# Substitutions in a nanobody against D,D-heptose 1,7-bisphosphate phosphatase

The target is D,D-heptose 1,7-bisphosphate phosphatase: MADKISAVFLDRDGVVNKKIEMDYVKKWDEFEFLPDAISAIKLINDKNIPVYLITNQSGIGRGKMTQKALDIVHQKMGGALAKEGAHIDEIFVCPHAPEDNCDCRKPKPGLLLQAKEKYPEIDFKNSWFIGDSQIDVEAGKAVGCRTYLLKTSESLMKVVESLNL

The starting binder is a nanobody (VHH): EVQLVESGGGVVQPGGSLRLSCVASRIFFIGFPMAWYRQTPGNQRDWLATIRGVIYIRYADSVKGRFTVSRDNAKNTVYLQMNSLRPEDTALYYCRDNENGYWGQGTLVTVSS

A model of the two together, with the target as the first chain:
């Protein structure tokens, strides 16, 4: 067939889970999946396309939470996904505050480049990056991904169904 | 911990074929990304192919159409079928468990007339 989709990249906050306005998800009690997020991920899994998260978590760099706390949130997120037969293949995290001037924080594409280094079969031109912010679009475009800016009113499931996966 | 053992390397004439095997010490899940790489002296290891499960298969452009990766989960084995071999395919060939980052020891392939 025409070009096979190589991977789907997702932002976490505002795509998989509800954003907390002016704050961070610091513990599992604060994590809430967006409607249809699990089923959207499962649909991608059923297509045998790897799913990667690309997420800025500056709460770590600002001292508002620890890496260990984030790991627990992600472990429990993975468990909840697994109960529904879904999974995320890997999570790439930038823990830095904006003032740290790191190379990995979106809109810089550093986390996407880390993903390609680990998974050399990733072909960005044939991959989607779905995010809810312009920084996601900018990061994806920097490596040549197809990008989708998810609106607050949109279902991730409907967006994934509309992509030619 | 996974131990990976490659085999099937050897000396072959240009245009020939070899089948490499990579045996894993543990049952690996169908979703595990297993990959083949090769290395010539003084160079980095080059990615050749990845298989995730049975049907997600991707190749580097340099080997597409000549090399085929497959797996036999009952034998905990990943294969690399190499056809139409060229002298520039001479290298040490490695398999890798990309999920956990483990490498095999390598098997040498020499293509010479």
């Amino acid at each position: 067939m025409a070009d096979k989709i190589s991977a789907v990249f997702l932002d976490r906050d505002g795509v998989v889970n509800k954003k907390i306005e002016m704050d961070y998800v610091k513990k599992w009690d604060e994590f809430e999946f967006l409607p249809d997020a699990i089923s959207a991920i499962k649909l991608i899994n059923d297509k045998n396309i790897p799913v990667y998260l690309i997420t800025n978590q500056s709460g770590i760099g600002r001292g508002k939470m620890t890496q260990k706390a984030l790991d627990i949130v992600h472990q429990k997120m993975g468990g909840a996904l697994a109960k529904e037969g879904a999974h995320i293949d890997e999570i790439f995290v930038c823990p830095h505050a904006p003032e740290d001037n790191c190379d990995c924080r979106k809109p810089k594409p550093g986390l996407l480049l880390q993903a390609k280094e680990k998974y050399p079969e990733i072909d960005f031109k044939n991959s989607w990056f779905i995010g809810d912010s312009q920084i996601d679009v900018e990061a994806g475009k920097a490596v040549g991904c197809r990008t989708y800016l998810l609106k607050t009113s949109e279902s991730l499931m409907k967006v994934v169904e509309s992509l030619n996966l | 911990e996974v131990q990976l053992v490659e085999s099937g390397g050897g000396v072959v004439q240009p245009g020939g074929s070899l089948r490499l095997s990579c045996v894993a010490s543990r049952i690996f899940f169908i979703g595990f990304p297993m990959a083949w790489y090769r290395q010539t002296p003084g160079n980095q290891r080059d990615w050749l192919a990845t298989i995730r499960g049975v049907i997600y298969i991707r190749y580097a452009d340099s080997v597409k159409g000549r090399f085929t990766v497959s797996r036999d989960n009952a034998k905990n084995t990943v294969y690399l079928q190499m056809n139409s071999l060229r002298p520039e395919d001479t290298a040490l060939y490695y398999c890798r468990d990309n999920e956990n980052g483990y490498w095999g020891q390598g098997t040498l392939v020499t293509v010479s007339s």

The site consists mostly of target loops. The nanobody surrounds target E121 with framework residue W47 and CDR2 residues T50, R52, Y56 and R58. Nearby, the target offers another carboxylate at D89, the rings of P50, Y52 and P120, the amide of N48, and the stretch from K4 to S6. Numbering is sequential along each chain and follows no antibody scheme.

All structures here are computed, and every change in binding reflects a model's assessment of the interface rather than a measurement. Each mutant is compared with the parent sequence, meaning the best design up to that point.

## Mutant 1: Y to V at position 56

Binder Y56 lies against target P50 and E121 and hydrogen bonds to the backbone of target S6. Carrying valine here, the binder forms a predicted interaction far weaker than that of the parent sequence.

The model cannot place this mutant reliably. Valine has neither the reach of the ring nor its hydroxyl, and either loss could matter.

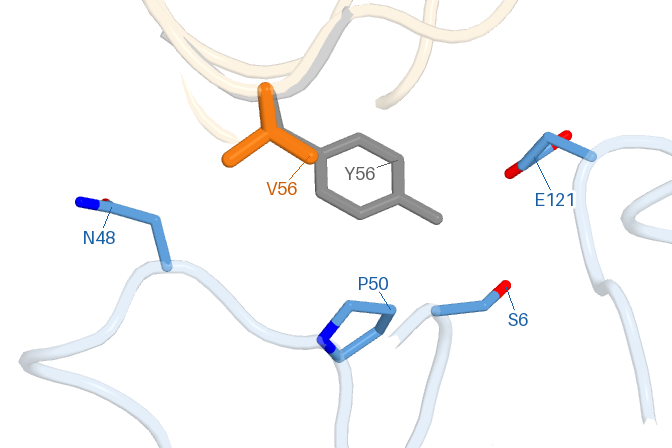
Y to V at position 56, with the old side chain gray, the new one orange, and target S6, N48, P50 and E121 blue. Here and below, any dashes link polar atoms that lie close in one sampled model; a bond that most other predictions lack is treated as absent in the text.

## Mutant 2: G to T at position 53

Here the substitution is threonine for a CDR2 glycine that has no stable contact with the target. The result is a tighter predicted binder, and it becomes the parent sequence.

T53 makes no stable contact either, so direct interaction does not explain the gain. Threonine allows fewer backbone conformations than glycine and may help shape the loop carrying R52 and Y56, whose modelled contacts change somewhat.

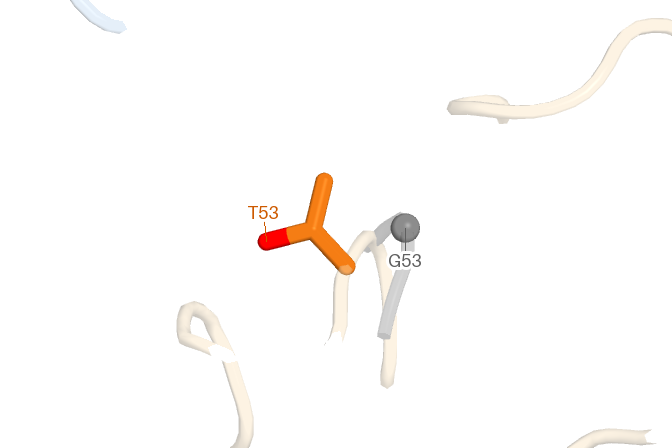
G to T at position 53, with no target residue near enough to draw.

## Mutant 3: Y to A at position 56 and N to P at position 98

Binder Y56 now rests against target P50, Y119 and E121 and hydrogen bonds to target Y52 and E121. In CDR3, N98 touches target K118 and hydrogen bonds to its backbone. For alanine at 56 with proline at 98, the model expects binding to fall sharply.

No dependable pose emerges. The earlier valine result makes loss of the tyrosine the likelier cause, although this pair alone cannot separate the effects.

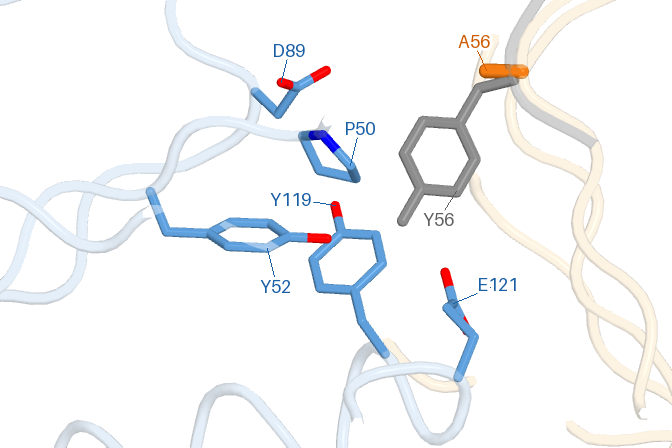
Y to A at position 56, beside target P50, Y52, D89, Y119 and E121.

## Mutant 4: R to Y at position 52

Binder R52 forms a salt bridge with target D89 and hydrogen bonds to that residue's backbone and to target Y119. With tyrosine in its place, the modelled interaction is much weaker than that of the parent sequence.

The complex is too uncertain to read contacts from. Tyrosine can donate a hydrogen bond, but it lacks the positive charge that probably anchors this position to the carboxylate.

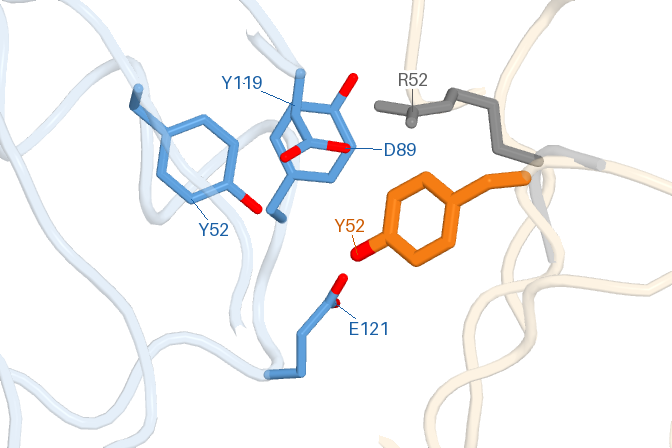
R to Y at binder position 52, beside target Y52, D89, Y119 and E121.

## Mutant 5: R to L at position 52

This time leucine replaces the arginine that engages target D89 and Y119. The resulting nanobody is predicted to be a far looser binder than the parent sequence.

Again the model settles on no clear placement. Leucine's side chain offers neither charge nor hydrogen bonds, so hydrophobic bulk appears to be a poor substitute at this polar spot.

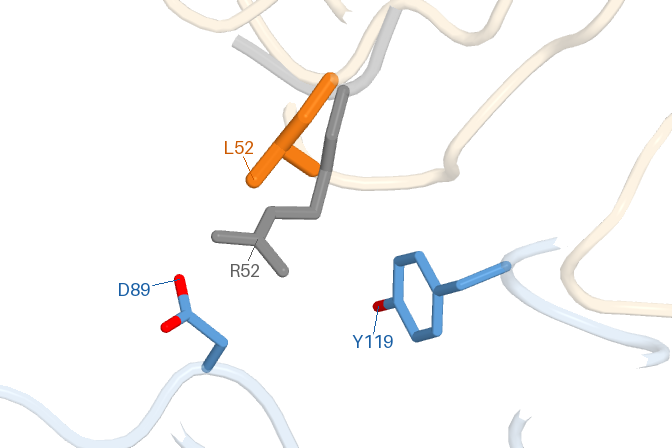
R to L at position 52, beside target D89 and Y119.

## Mutant 6: Y to I at position 56

Isoleucine replaces the tyrosine that sits among target P50, Y52, Y119 and E121. For this substitution, the model expects binding to drop steeply.

I56 holds no consistent contact, the nanobody shifts, and framework Y37 loses its packing against target P120. A branched aliphatic side chain apparently cannot stand in for the flat, polar ring, which may help seat the whole binder.

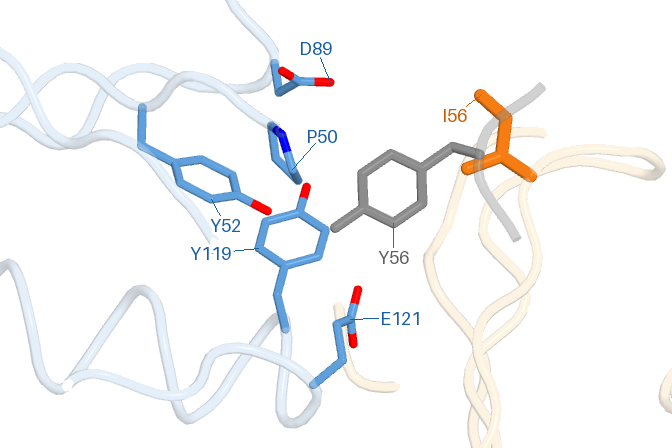
Y to I at position 56, among target P50, Y52, D89, Y119 and E121.

## Mutant 7: Y to K at position 56

The same tyrosine, with its hydrogen bonds to target Y52 and E121, becomes lysine. Carrying this substitution, the binder makes a far weaker predicted interaction than the parent sequence does.

There is no trustworthy pose to inspect. Lysine could in principle pair with target E121, but positive charge does not seem to compensate for the missing ring and hydroxyl.

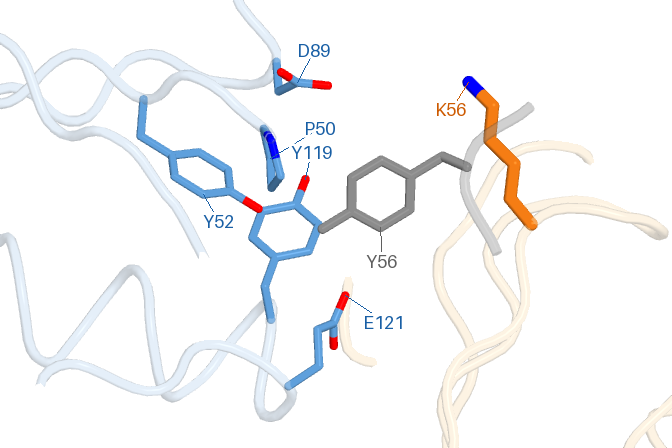
Y to K at position 56, among target P50, Y52, D89, Y119 and E121.

## Mutant 8: Y to N at position 56

It is asparagine that now replaces Y56, removing the ring that lies against target P50, Y119 and E121. The mutant is modelled as a much looser binder than the parent sequence.

N56 only grazes target D89, and binder Y37 again comes away from target P120. The amide can form hydrogen bonds, but it is probably too short to reach the tyrosine's partners or fill its space.

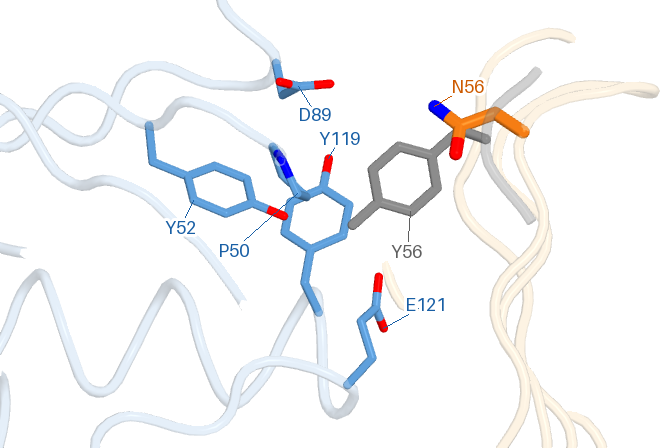
Y to N at position 56, among target P50, Y52, D89, Y119 and E121.

## Mutant 9: I to S at position 30 and F to R at position 32

Neither of these hydrophobic CDR1 residues has a lasting contact with the target. For serine at 30 with arginine at 32, the model expects binding to rise, and both join T53 in the parent sequence.

The new side chains make no lasting contact either. In CDR3, however, N98 gains packing against target Y119, and the backbone of E99 gains a hydrogen bond to target K118. The benefit may therefore come indirectly, through the way the loops settle, and it cannot be assigned to either substitution alone.

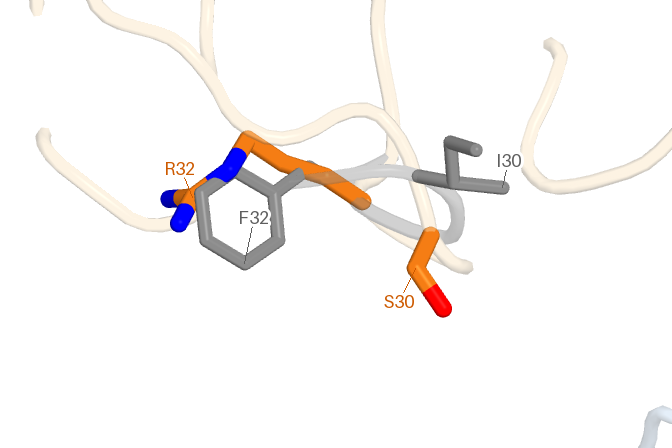
I to S at position 30 and F to R at position 32, with no target residue near enough to draw.

## Mutant 10: R to Y at position 52

In the current parent sequence, R52 forms salt bridges with target D89 and E121, hydrogen bonds to target Y52 and leans on target P50. Carrying tyrosine instead, the binder has a far weaker computed interaction.

The model finds no convincing arrangement. A neutral ring presumably cannot replace a cation shared between carboxylates.

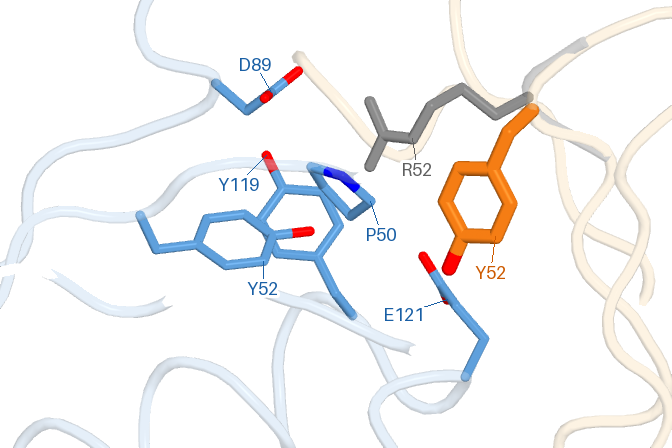
R to Y at binder position 52, near target P50, Y52, D89, Y119 and E121.

## Mutant 11: E to K at position 99

This substitution reverses the charge of CDR3 residue E99, whose backbone hydrogen bonds to target K118. The resulting nanobody is predicted to bind more tightly, and K99 is carried forward.

The backbone bond survives, and lysine adds a hydrogen bond to the backbone of target D89. Replacing a negative charge with a positive one near target D89 and E90 probably helps too, although no salt bridge is modelled.

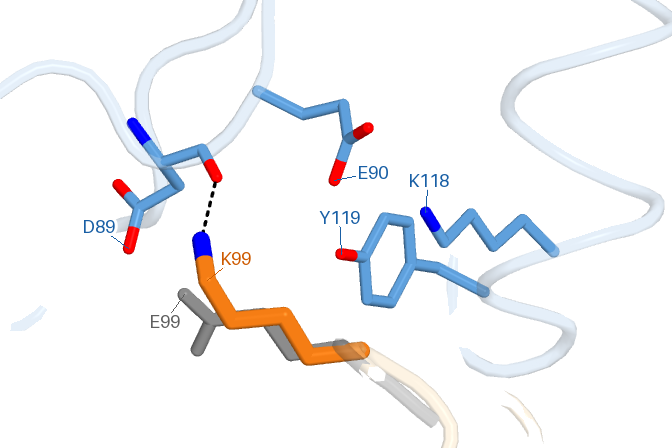
E to K at position 99, near target D89, E90, K118 and Y119.

## Mutant 12: G to L at position 31 and V to S at position 54

G31 in CDR1 and V54 in CDR2 both lack stable target contacts. For leucine at 31 with serine at 54, the model expects binding to hold roughly level, and the parent sequence is kept.

Neither replacement engages the target consistently. These positions seem tolerant, though opposing effects could be cancelling.

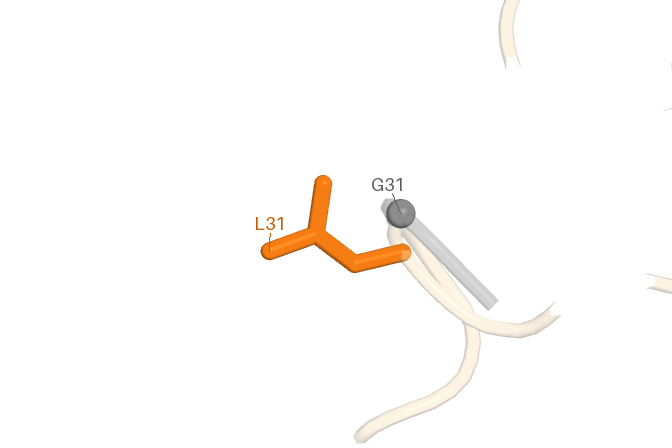
G to L at position 31, with no target residue near enough to draw.

## Mutant 13: P to M at position 33 and T to L at position 53

In the parent sequence, P33 of CDR1 just brushes target Y119, and T53 just brushes target N48. With methionine and leucine at these positions, the predicted interaction is far weaker.

M33 now packs against target Y119 and L53 against target N48. However, binder R52 loses its hydrogen bond to target Y52 and its salt bridge with target E121. The larger side chains may displace this polar network, at a cost that outweighs both the added packing and the separation of binder R58 from the like-charged target K4. Either substitution could be responsible.

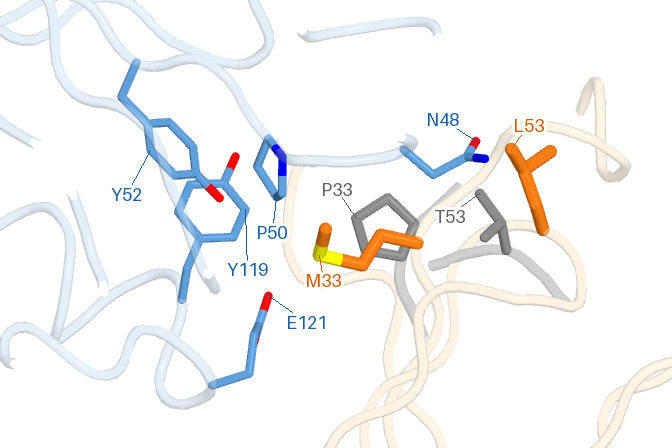
P to M at position 33 and T to L at position 53, near target N48, P50, Y52, Y119 and E121.

## Mutant 14: R to Y at position 52 and I to G at position 55

Here tyrosine replaces the arginine bridging target D89 and E121, while glycine removes the CDR2 side chain resting on target N48. The outcome is a far looser predicted binder than the parent sequence.

Its placement is unresolved. Losing R52 is probably sufficient to explain this, so we learn little about I55.

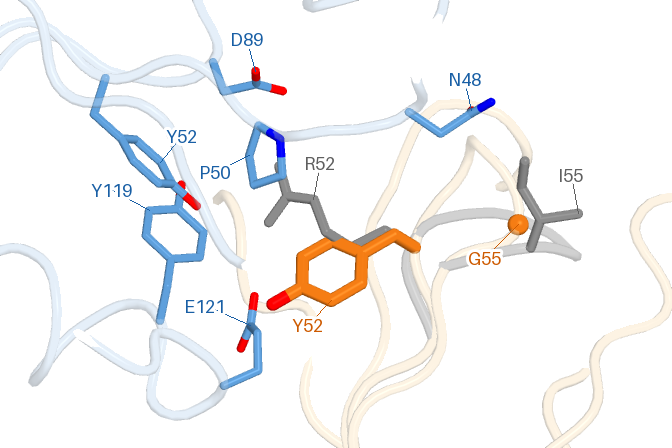
R to Y at binder position 52 and I to G at position 55, near target N48, P50, Y52, D89, Y119 and E121.

## Mutant 15: R to Y at position 52

Tyrosine alone now replaces R52 in the parent sequence containing K99, where the arginine still contacts target P50, Y52, D89 and E121. The model expects a large fall in binding.

No reliable complex is obtained. Although binder K99 also reaches target D89, it apparently cannot take over the arginine's role.

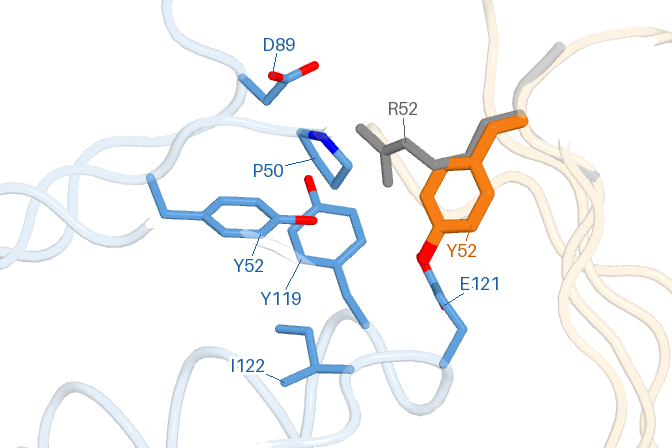
R to Y at binder position 52, near target P50, Y52, D89, Y119, E121 and I122.

## Mutant 16: N to P at position 98

Binder N98 hydrogen bonds to the backbone of target K118 and lies against target Y119. Carrying proline here, the binder forms a predicted interaction that about matches that of the parent sequence, which stays unchanged.

P98 gives up the hydrogen bond but keeps the packing, suggesting that the bond is dispensable. This also points toward alanine 56 as the trouble in mutant 3, although the background differs.

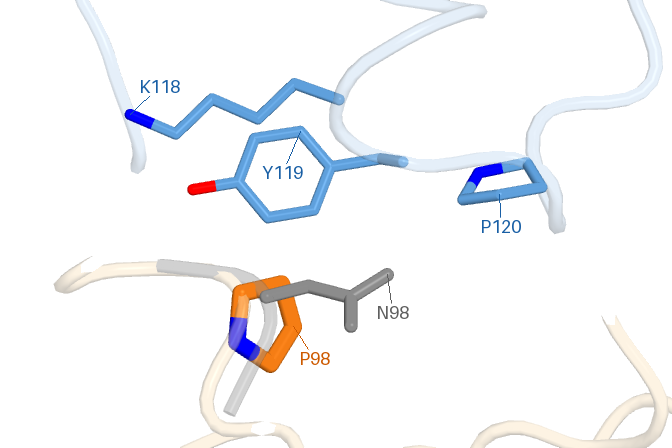
N to P at position 98, near target K118, Y119 and P120.

## Mutant 17: R to Y at position 52 and N to P at position 98

This pair replaces both the arginine between target D89 and E121 and the asparagine beside target K118 and Y119. The mutant is computed to be a much looser binder than the parent sequence.

The model gives no credible pose. Since proline alone is about neutral in this background and tyrosine alone is very damaging, the loss most likely comes from position 52.

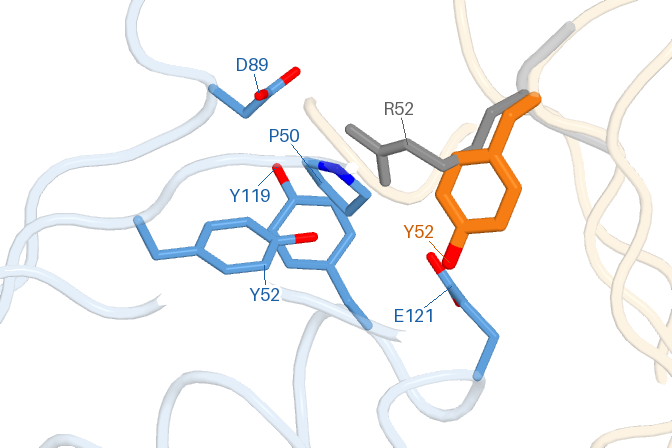
R to Y at binder position 52, near target P50, Y52, D89, Y119 and E121.

## The resulting design and what the target favors

The best design is mutant 11: EVQLVESGGGVVQPGGSLRLSCVASRIFFSGRPMAWYRQTPGNQRDWLATIRTVIYIRYADSVKGRFTVSRDNAKNTVYLQMNSLRPEDTALYYCRDNKNGYWGQGTLVTVSS

It carries I to S at position 30, F to R at position 32, G to T at position 53 and E to K at position 99. It is predicted to bind far better than the starting nanobody, and its interface is modelled with confidence.

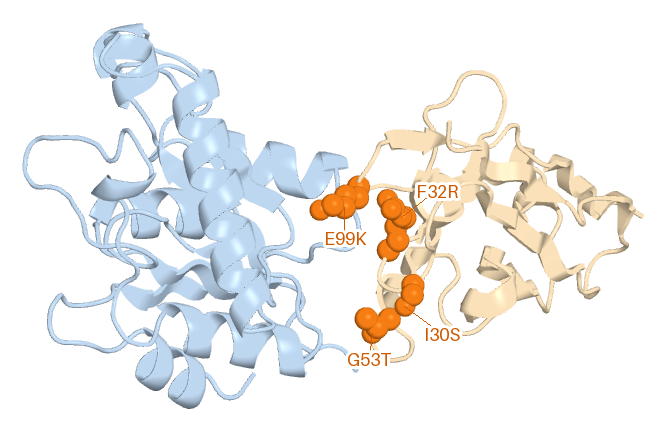
The whole final complex, with the target pale blue, the binder pale orange and the side chains that differ from the start as orange spheres.

Above all, the predictions favor keeping binder R52 and Y56. Arginine at 52 pairs with target D89 and E121, and neither tyrosine nor leucine replaces it. Position 56 appears to need a ring against target P50 and E121 together with a hydrogen-bonding tip. The small, aliphatic, amide and cationic replacements all fare badly, while other aromatics remain untested. Binder Y37, W47, T50, I55 and R58 supply the surrounding contacts, but none is varied alone.

At the edges, the predictions prefer lysine to glutamate at 99, near the target's acidic D89 and E90, and accept asparagine or proline at 98, against target Y119. They also favor threonine over glycine at 53 and the pairing of S30 with R32, probably for indirect reasons. They argue against the combined bulk of M33 and L53, and by inference against extra packing that costs binder R52 its polar partners.